Interviewer: The target is a NUDIX hydrolase from Nocardiaceae: MSPADRANSRRRQPRRRGSAGNAAKTTGAQRGEAERKPRMRTVRETSAGGLVVDGLDGPREKRCAALIGRTDRRGRLLWSLPKGHIEEGETAEQTAIREVQEETGIHGTVVAELGSIDYWFVTEGRRVHKTVHHYLMRCLGGELSDADVEVTKVAWVPLSELDSRLAYADERRLAEVANRLIDRMENGRQ

The starting nanobody is: QLQLVESGGGLVQAGGSLRLSCTASGFVYDMGWFRQGPGKEREFVASITRDGSKTYYADSVKGRFTISRDNAKNTLYLQMNSLKSEDTAVYYCATVEVEDEDDGFILRVSYWGKGTRVTVSS

In silico complex, binder last:
């Protein structure tokens, strides 16, 4: 589990689809019960988040995205995209809007998909495959807020600086997708 | 545009061996192999740090599979020995970031290859 995933989970009702409940439905006949322990299966979890851009329709050099900063256990401030667990009854897009607002204070609307990021947590007792769906979002208003207990800072970061500010290579890749999508949108309006 | 291209998949009898390769089109850091069997979720197989100093394996393949890389050729390998029918899957090359934990490890995948199919017949 990444720090970001745990932070988002604590803000909302737990993701409960039987973190262990799937094992109860798994037929023992496939594997037998050689050691009287349930066979471990990969638990799937899904989350959603977004890159919310202020000034999306304006000049390239004025476009900024809201990022969140979290401090890791070693005291390093790591900048990343807001995201959180998809709750029952929500779509991934609805979750992205909600989590961006909760973690940054910014209201936004989804413009396009950016792609997904996958995590695997592997232990002797548990396997979790987490997929996070990310969206390009347009800022509609709000003010930056670091009121979320697990967010240390929030900031507007120029789109041109995302590659150097984002801590994780997979999120930097999504920022590149966003830049290309925005360029295509700009050219289409001309 | 980083591209990962796998090769070496095919049909092999149980007990046999195959060697998978994955060539990256540009600079890559840590890398790994994943697989997805029929009707199953994609799962981790093995990973290796860029300098080769650390390797990680799923329990199901330890002792049978060996991951390696040749940075001069920008190529990742997976030697698969003592193959079993449950090893039948599409195998995906990936770029990863690996973090050790007290009781395991966490993998983040940044880029996926398109996959190569391995079929193990009895």
């Amino acid at each position: 589990m990444s720090p970001a995933d745990r932070a988002n989970s604590r803000r909302r009702q737990p993701r409960r689809r039987g973190s262990a409940g799937n094992a109860a439905k798994t037929t023992g006949a496939q594997r037998g019960e050689a050691e009287r322990k349930p066979r471990m299966r990969t638990v799937r979890e899904t989350s959603a988040g977004g890159l919310v851009v202020d000034g999306l329709d304006g000049p390239r050099e004025k476009r900024c995205a809201a990022l969140i900063g979290r401090t890791d256990r070693r005291g390093r401030l790591l900048w990343s995209l807001p995201k959180g667990h998809i709750e029952e009854g929500e779509t991934a897009e609805q979750t992205a809007i909600r989590e961006v607002q909760e973690e940054t204070g910014i209201h936004g609307t989804v413009v396009a998909e950016l792609g997904s990021i996958d995590y695997w947590f592997v232990t002797e007792g548990r396997r979790v495959h987490k997929t996070v769906h990310h969206y390009l979002m347009r800022c509609l208003g709000g003010e930056l807020s670091d009121a979320d207990v697990e967010v240390t800072k929030v900031a507007w970061v120029p789109l041109s600086e995302l590659d150097s500010r984002l801590a994780y290579a997979d999120e930097r890749r999504l920022a590149e997708v966003a830049n290309r999508l925005i360029d295509r949108m700009e050219n289409g309006r001309q | 545009q980083l591209q990962l291209v796998e090769s070496g998949g095919g049909l092999v009898q149980a007990g046999g061996s195959l060697r998978l390769s994955c060539t990256a089109s540009g600079f890559v850091y840590d890398m790994g192999w994943f697989r997805q069997g029929p009707g199953k979720e994609r799962e981790f197989v093995a990973s290796i740090t860029r300098d080769g100093s650390k390797t990680y394996y799923a329990d199901s393949v330890k002792g049978r599979f060996t991951i390696s890389r040749d940075n001069a050729k920008n190529t990742l390998y997976l030697q698969m020995n003592s193959l079993k029918s449950e090893d039948t899957a599409v195998y995906y090359c990936a770029t990863v970031e690996v973090e050790d934990e007290d009781d395991g490890f966490i993998l983040r995948v940044s880029y996926w290859g398109k996959g190569t199919r391995v079929t193990v017949s009895s």

All structures and binding effects here are predicted rather than measured.

What does binder Ser110 to Phe do? The serine rests against target Asp170, and its backbone hydrogen-bonds to Arg173.

Designer: The variant ties in silico, so the start remains the current lead. In a shifted pose, Phe110 meets target Ala169 and Asp170 but loses the hydrogen bond, perhaps an even trade.

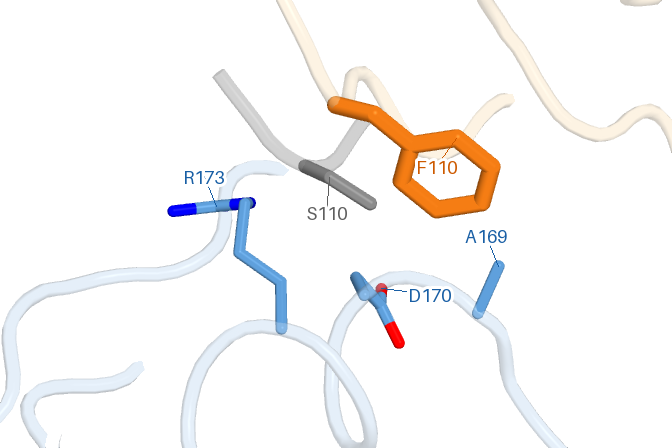
Binder Ser110 to Phe, with the old side chain gray, the new orange, and target Ala169, Asp170 and Arg173 blue. Dashes in these pictures mark polar contacts in a single prediction; some don't hold up in repeat predictions, and the text doesn't count them.

Interviewer: Binder Tyr111 leans on target Arg173. What about Tyr111 to Pro?

Designer: It underperforms in silico and is dropped. No reliable pose emerges; proline removes the aromatic contact and may distort the backbone.

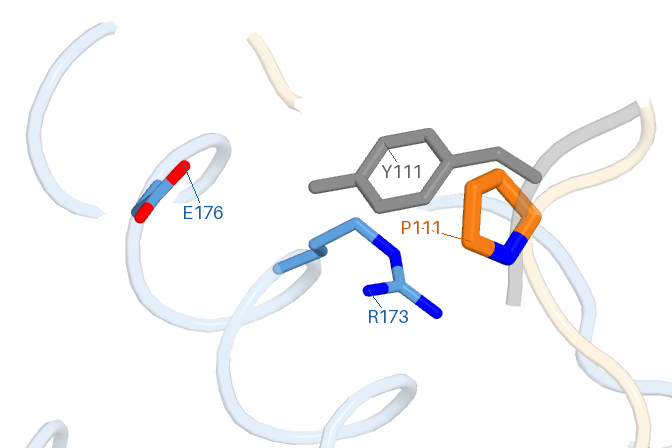
Binder Tyr111 to Pro, with target Arg173 and Glu176.

Interviewer: And Leu107 to Val? This binder leucine touches target Trp120, and their backbones hydrogen-bond.

Designer: The modelled interface improves greatly, making this the current lead. Valine keeps only the backbone bond, the pose shifts, and binder Arg42 gains a backbone hydrogen bond to target Trp120. A shorter side chain may let the nanobody settle differently.

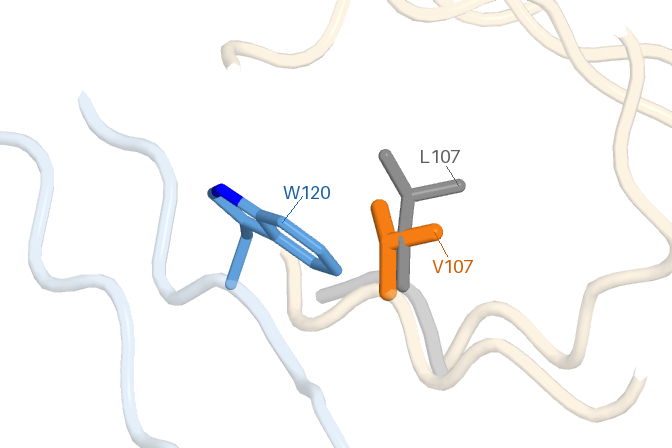
Binder Leu107 to Val, with target Trp120.

Interviewer: The next round pairs Gly104 to Glu with Ser110 to Tyr. Binder Gly104 grazes target Val122 and Thr123; the serine's backbone bonds to target Arg173.

Designer: Together they are computed to be highly unfavorable, and neither stays. No dependable pose results. Lost glycine flexibility or tyrosine's bulk could be responsible.

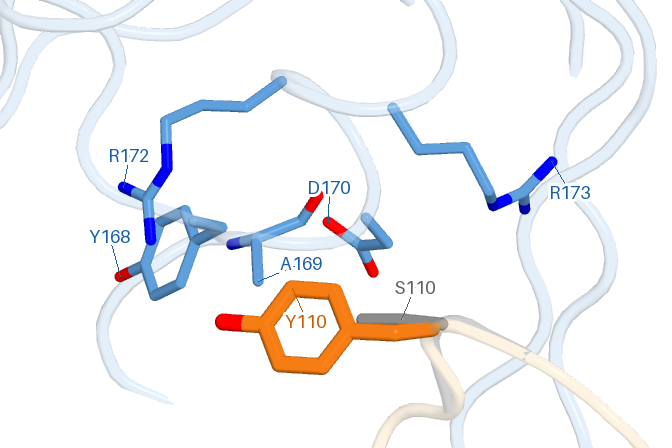
Binder Ser110 to Tyr, overlaid on the earlier pose, with target Ala169, Asp170 and Arg173.

Interviewer: Binder Glu97 contacts target Ala169 and hydrogen-bonds to its backbone. How does Glu97 to Asp fare?

Designer: About level by the score, so glutamate stays. The shorter aspartate only brushes target Tyr168 and Ala169, suggesting that the bond contributes little.

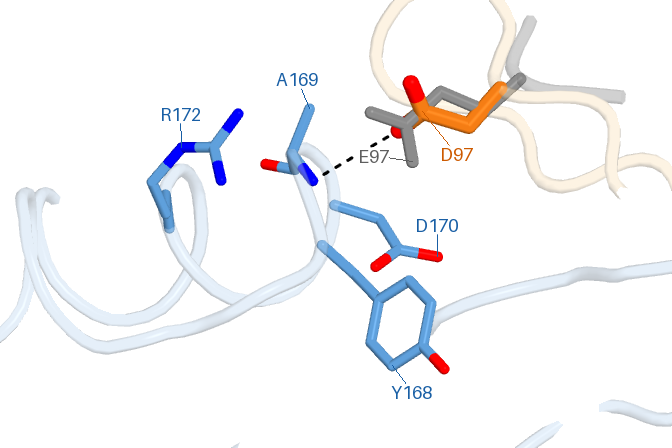
Binder Glu97 to Asp, with target Tyr168 and Ala169.

Interviewer: What about taking that same Glu97 to Tyr, alongside binder Glu101 to Thr? Glu101 lies against target Phe121.

Designer: Predicted affinity hardly changes, and neither is kept. The pose moves, with Tyr97 meeting target Tyr168 and Thr101 making no lasting contact. Gains and losses may cancel.

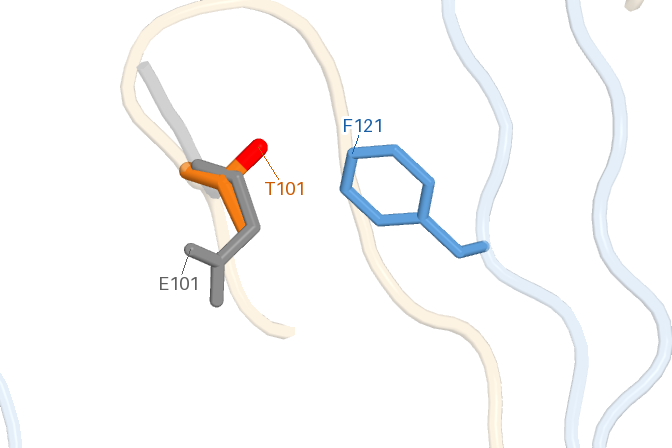
Binder Glu101 to Thr, with the old binder overlaid on the new pose beside target Phe121.

Interviewer: Next come Asp103 to Gln and Val109 to Met. Binder Asp103 skims target Phe121 through Glu124; the valine touches target Trp120 and pairs backbones with Asp118.

Designer: This variant is far inferior by the score and is discarded. Its placement is uncertain. Methionine might crowd target Trp120, but neither edit is isolated.

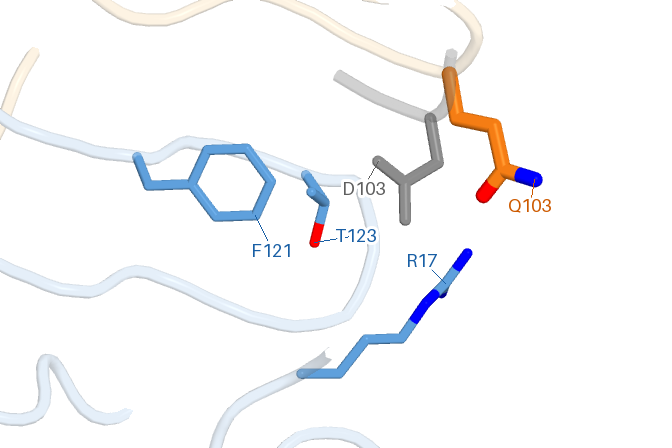
Binder Asp103 to Gln, overlaid on the earlier pose, with target Phe121 and Thr123.

Interviewer: Binder Arg108 lies against target Tyr119 and Tyr168 and forms salt bridges with Asp170 and Glu171. What does Arg108 to Lys do?

Designer: It is expected to reduce affinity sharply, so arginine stays. Lysine yields no convincing pose. Charge alone seems insufficient: arginine's flat guanidinium group can both rest against rings and bridge carboxylates.

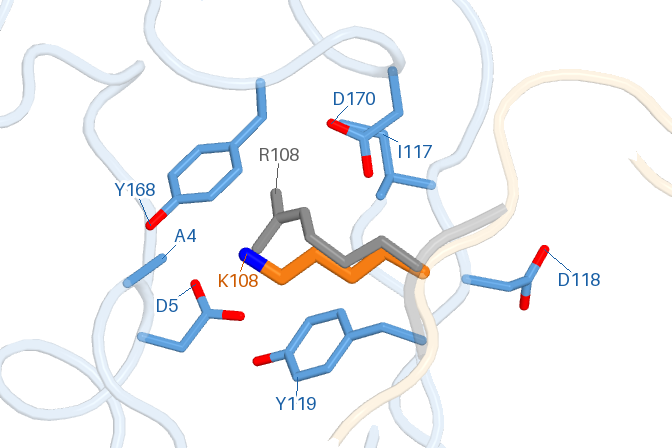
Binder Arg108 to Lys, overlaid on the earlier pose, with target Tyr119, Tyr168 and Asp170.

Interviewer: And binder Val109 to Pro, where valine touches target Trp120 and shares a backbone bond with Asp118?

Designer: That outperforms in silico and becomes the current lead. Proline keeps the Trp120 contact without the backbone bond. Binder Ser110 gains contact with target Ala169 and Asp170, while binder Glu101 leaves target Phe121. Proline may hold the loop in a suitable shape.

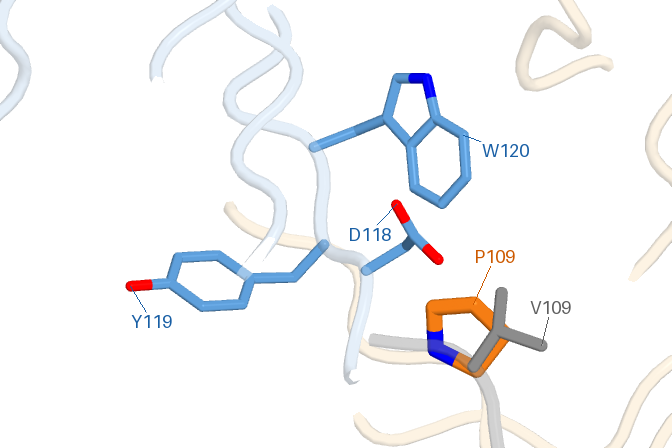
Binder Val109 to Pro, with target Asp118, Tyr119 and Trp120.

Interviewer: Binder Arg108 still engages both target tyrosines and both acids. What about Arg108 to Gln?

Designer: The modelled interface deteriorates badly, and the edit is rejected. No trustworthy pose remains, plausibly because neutral glutamine cannot form those salt bridges.

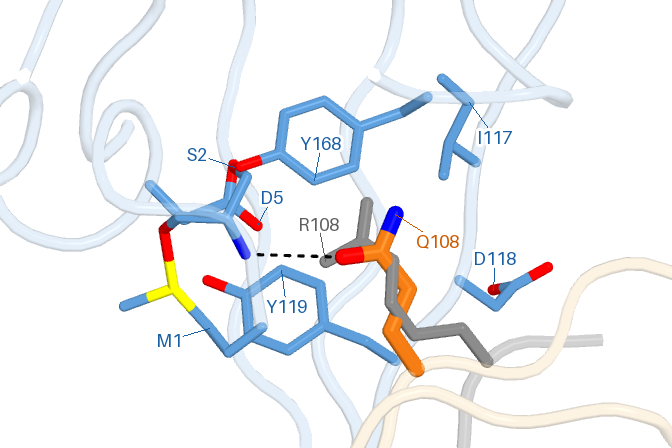
Binder Arg108 to Gln, with target Tyr119 and Tyr168.

Interviewer: How about Val107 to Phe with Tyr111 to Asn? Binder Val107 pairs backbones with target Trp120; the tyrosine touches target Arg173 and hydrogen-bonds to Glu176.

Designer: The pair is superior by the score, and both enter the current lead. In a shifted pose, Phe107 keeps the bond and reaches target Val122, while binder Ile106 gains target Tyr119. Asn111 has no stable contact, and binder Ser110 loses its hold on target Ala169, Asp170 and Arg173. Added hydrophobic contact may outweigh these losses, though neither edit can be credited alone.

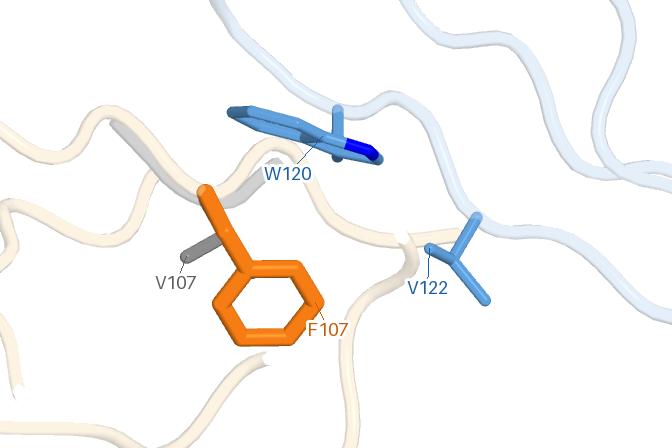
Binder Val107 to Phe, with the old binder overlaid on the new pose beside target Trp120 and Val122.

Interviewer: Binder Lys54 just grazes target Gly21. What follows from Lys54 to Arg?

Designer: The edit is computed to be neutral, so lysine stays. Arginine finds no consistent partner, although the pose shifts and binder Lys62 meets target Gln30. Position 54 appears peripheral.

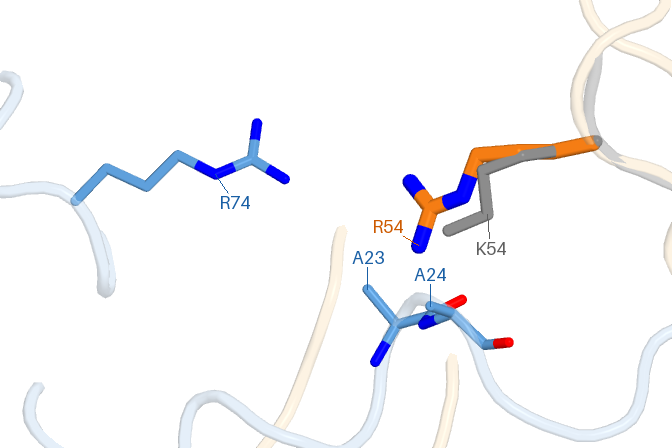
Binder Lys54 to Arg, with the old binder overlaid on the new pose beside target Ala23, Ala24 and Arg74.

Interviewer: And binder Glu101 to Tyr with Pro109 to Val? The old residues now touch target Phe121 and Trp120, respectively.

Designer: The combination underperforms heavily in silico and is dropped. The pose changes; Tyr101 only brushes target Arg73, while valine still touches Trp120. Losing proline's rigidity would fit the earlier round, but tyrosine may contribute too.

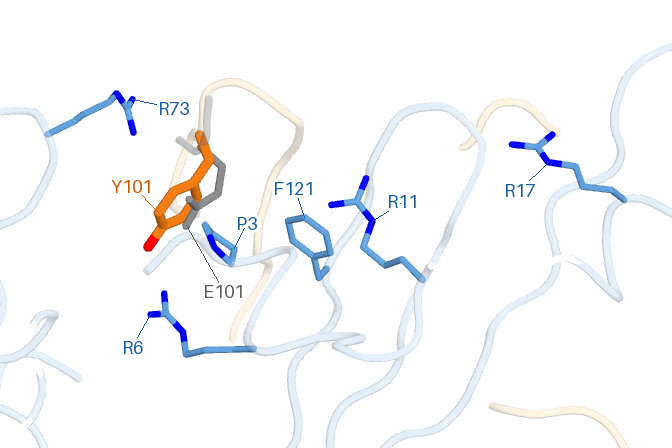
Binder Glu101 to Tyr, with target Arg73 and Phe121.

Interviewer: What of Ile106 to Met with Arg108 to Ile? Binder Ile106 contacts target Tyr119 and Phe121; the arginine contacts target Tyr119 and Tyr168 and bridges to Asp170.

Designer: They are expected to reduce affinity greatly, so neither is retained. The binder cannot be placed reliably. Arginine's loss is the likelier cause, given its single replacements.

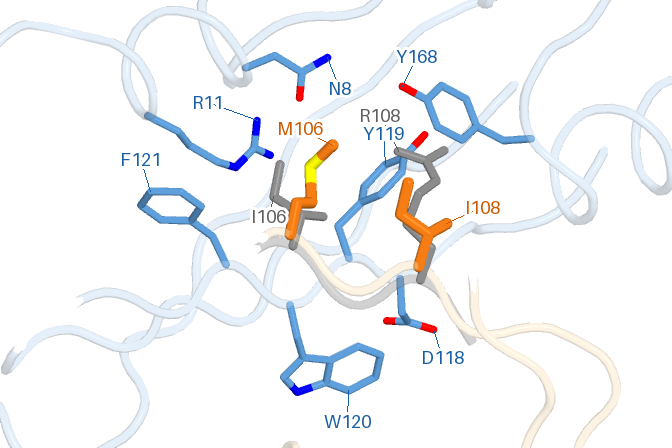
Binder Arg108 to Ile and Ile106 to Met, with target Tyr119, Phe121 and Tyr168.

Interviewer: Binder Phe107 rests on target Val122 and pairs backbones with Trp120. How does Phe107 to Tyr compare?

Designer: It is far inferior by the score, so phenylalanine stays. Both contacts survive, but the pose shifts, breaking binder Arg42's bond to target Trp120 and binder Glu43's salt bridge with target Arg127. Accommodating the hydroxyl may displace the nanobody's framework.

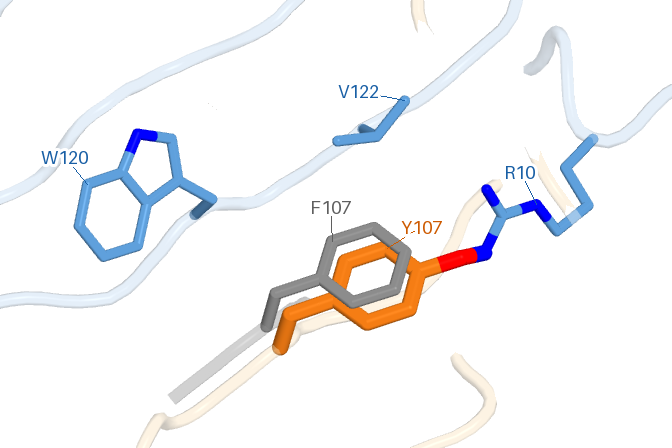
Binder Phe107 to Tyr, with target Trp120 and Val122.

Interviewer: And Phe107 to Trp, starting from those same contacts?

Designer: The modelled interface deteriorates severely, leaving the current lead unchanged. Tryptophan keeps the backbone bond but lies against target Trp120 and Phe121 instead of Val122. Its bulk may force the accompanying change of pose.

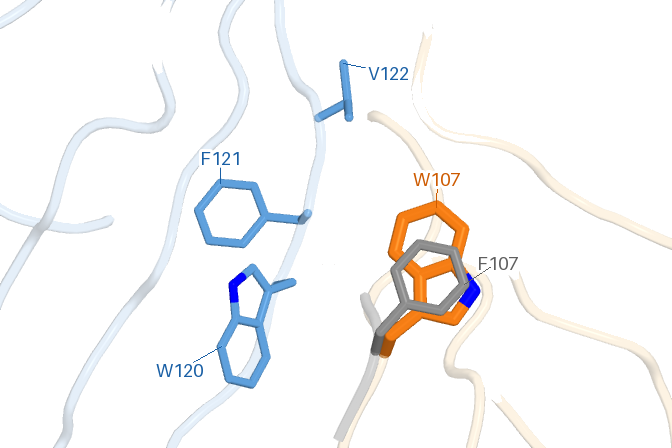
Binder Phe107 to Trp, with target Trp120, Phe121 and Val122.

Interviewer: What about binder Phe107 to Val with Ser110 to Phe? Phe107 still engages target Trp120 and Val122, while the serine skims target Ala169, Asp170 and Arg173.

Designer: The pair is expected to enhance affinity and becomes the current lead. Valine keeps the backbone bond, and Phe110 covers target Ala169 and Asp170. As the pose shifts, binder Asp59, Glu97 and Asp100 gain contacts with target Gly125, Ala169 and Arg73, respectively. Ser110 to Phe alone ties in the starting design, so any benefit from it may depend on its neighbors.

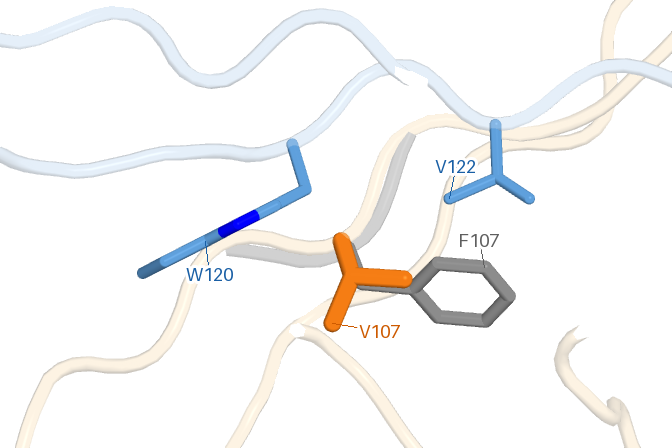
Binder Phe107 to Val, with target Trp120 and Val122.

Interviewer: And Asp100 to Glu with Arg108 to Leu? Binder Asp100's backbone bonds to target Arg73; the arginine engages target Tyr119, Tyr168, Asp170 and Glu171.

Designer: That is computed to be strongly unfavorable, and both are discarded. No credible pose appears. Leucine cannot replace the salt bridges, a likely cause, although the edits are not separated.

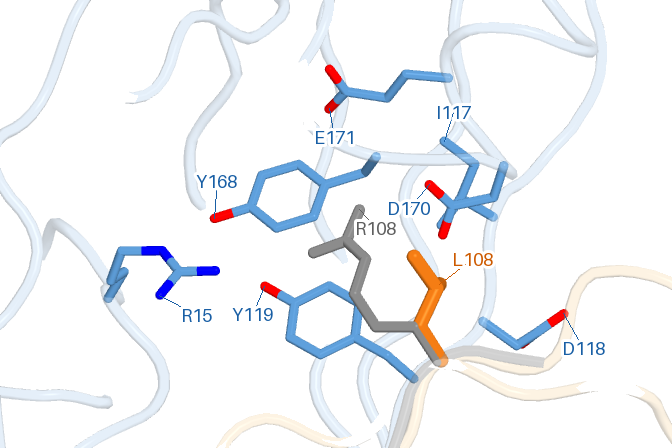
Binder Arg108 to Leu, overlaid on the earlier pose, with target Tyr119, Tyr168, Asp170 and Glu171.

Interviewer: Which design ranks highest overall?

Designer: The one carrying Leu107 to Val, Val109 to Pro, Ser110 to Phe and Tyr111 to Asn, which far outperforms the start in silico: QLQLVESGGGLVQAGGSLRLSCTASGFVYDMGWFRQGPGKEREFVASITRDGSKTYYADSVKGRFTISRDNAKNTLYLQMNSLKSEDTAVYYCATVEVEDEDDGFIVRPFNWGKGTRVTVSS

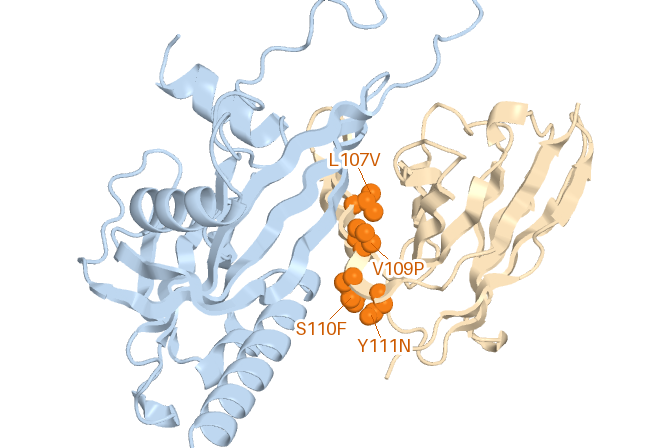
The final complex, with the target pale blue, the binder pale orange and side chains differing from the start as orange spheres.

Interviewer: What does this target want from a binder?

Designer: The predictions favor a loop running along the target's strand, with binder Phe105 and Val107 pairing backbones with target Val122 and Trp120, and hydrophobic Ile106 against target Tyr119 and Phe121. Binder Phe34, Arg42, Phe44, Pro109 and Trp112 surround target Trp120.

The clearest preference is for arginine at binder position 108, among the target's tyrosines and acids. Rigid proline is favored at 109. Position 107 accepts valine or phenylalanine, depending on context, and the top design combines valine with Phe110 against the target helix at Ala169 and Asp170. Binder positions 54 and 97 appear tolerant.

The predictions argue against tyrosine or tryptophan at 107, proline at 111, and replacing Arg108, even with lysine.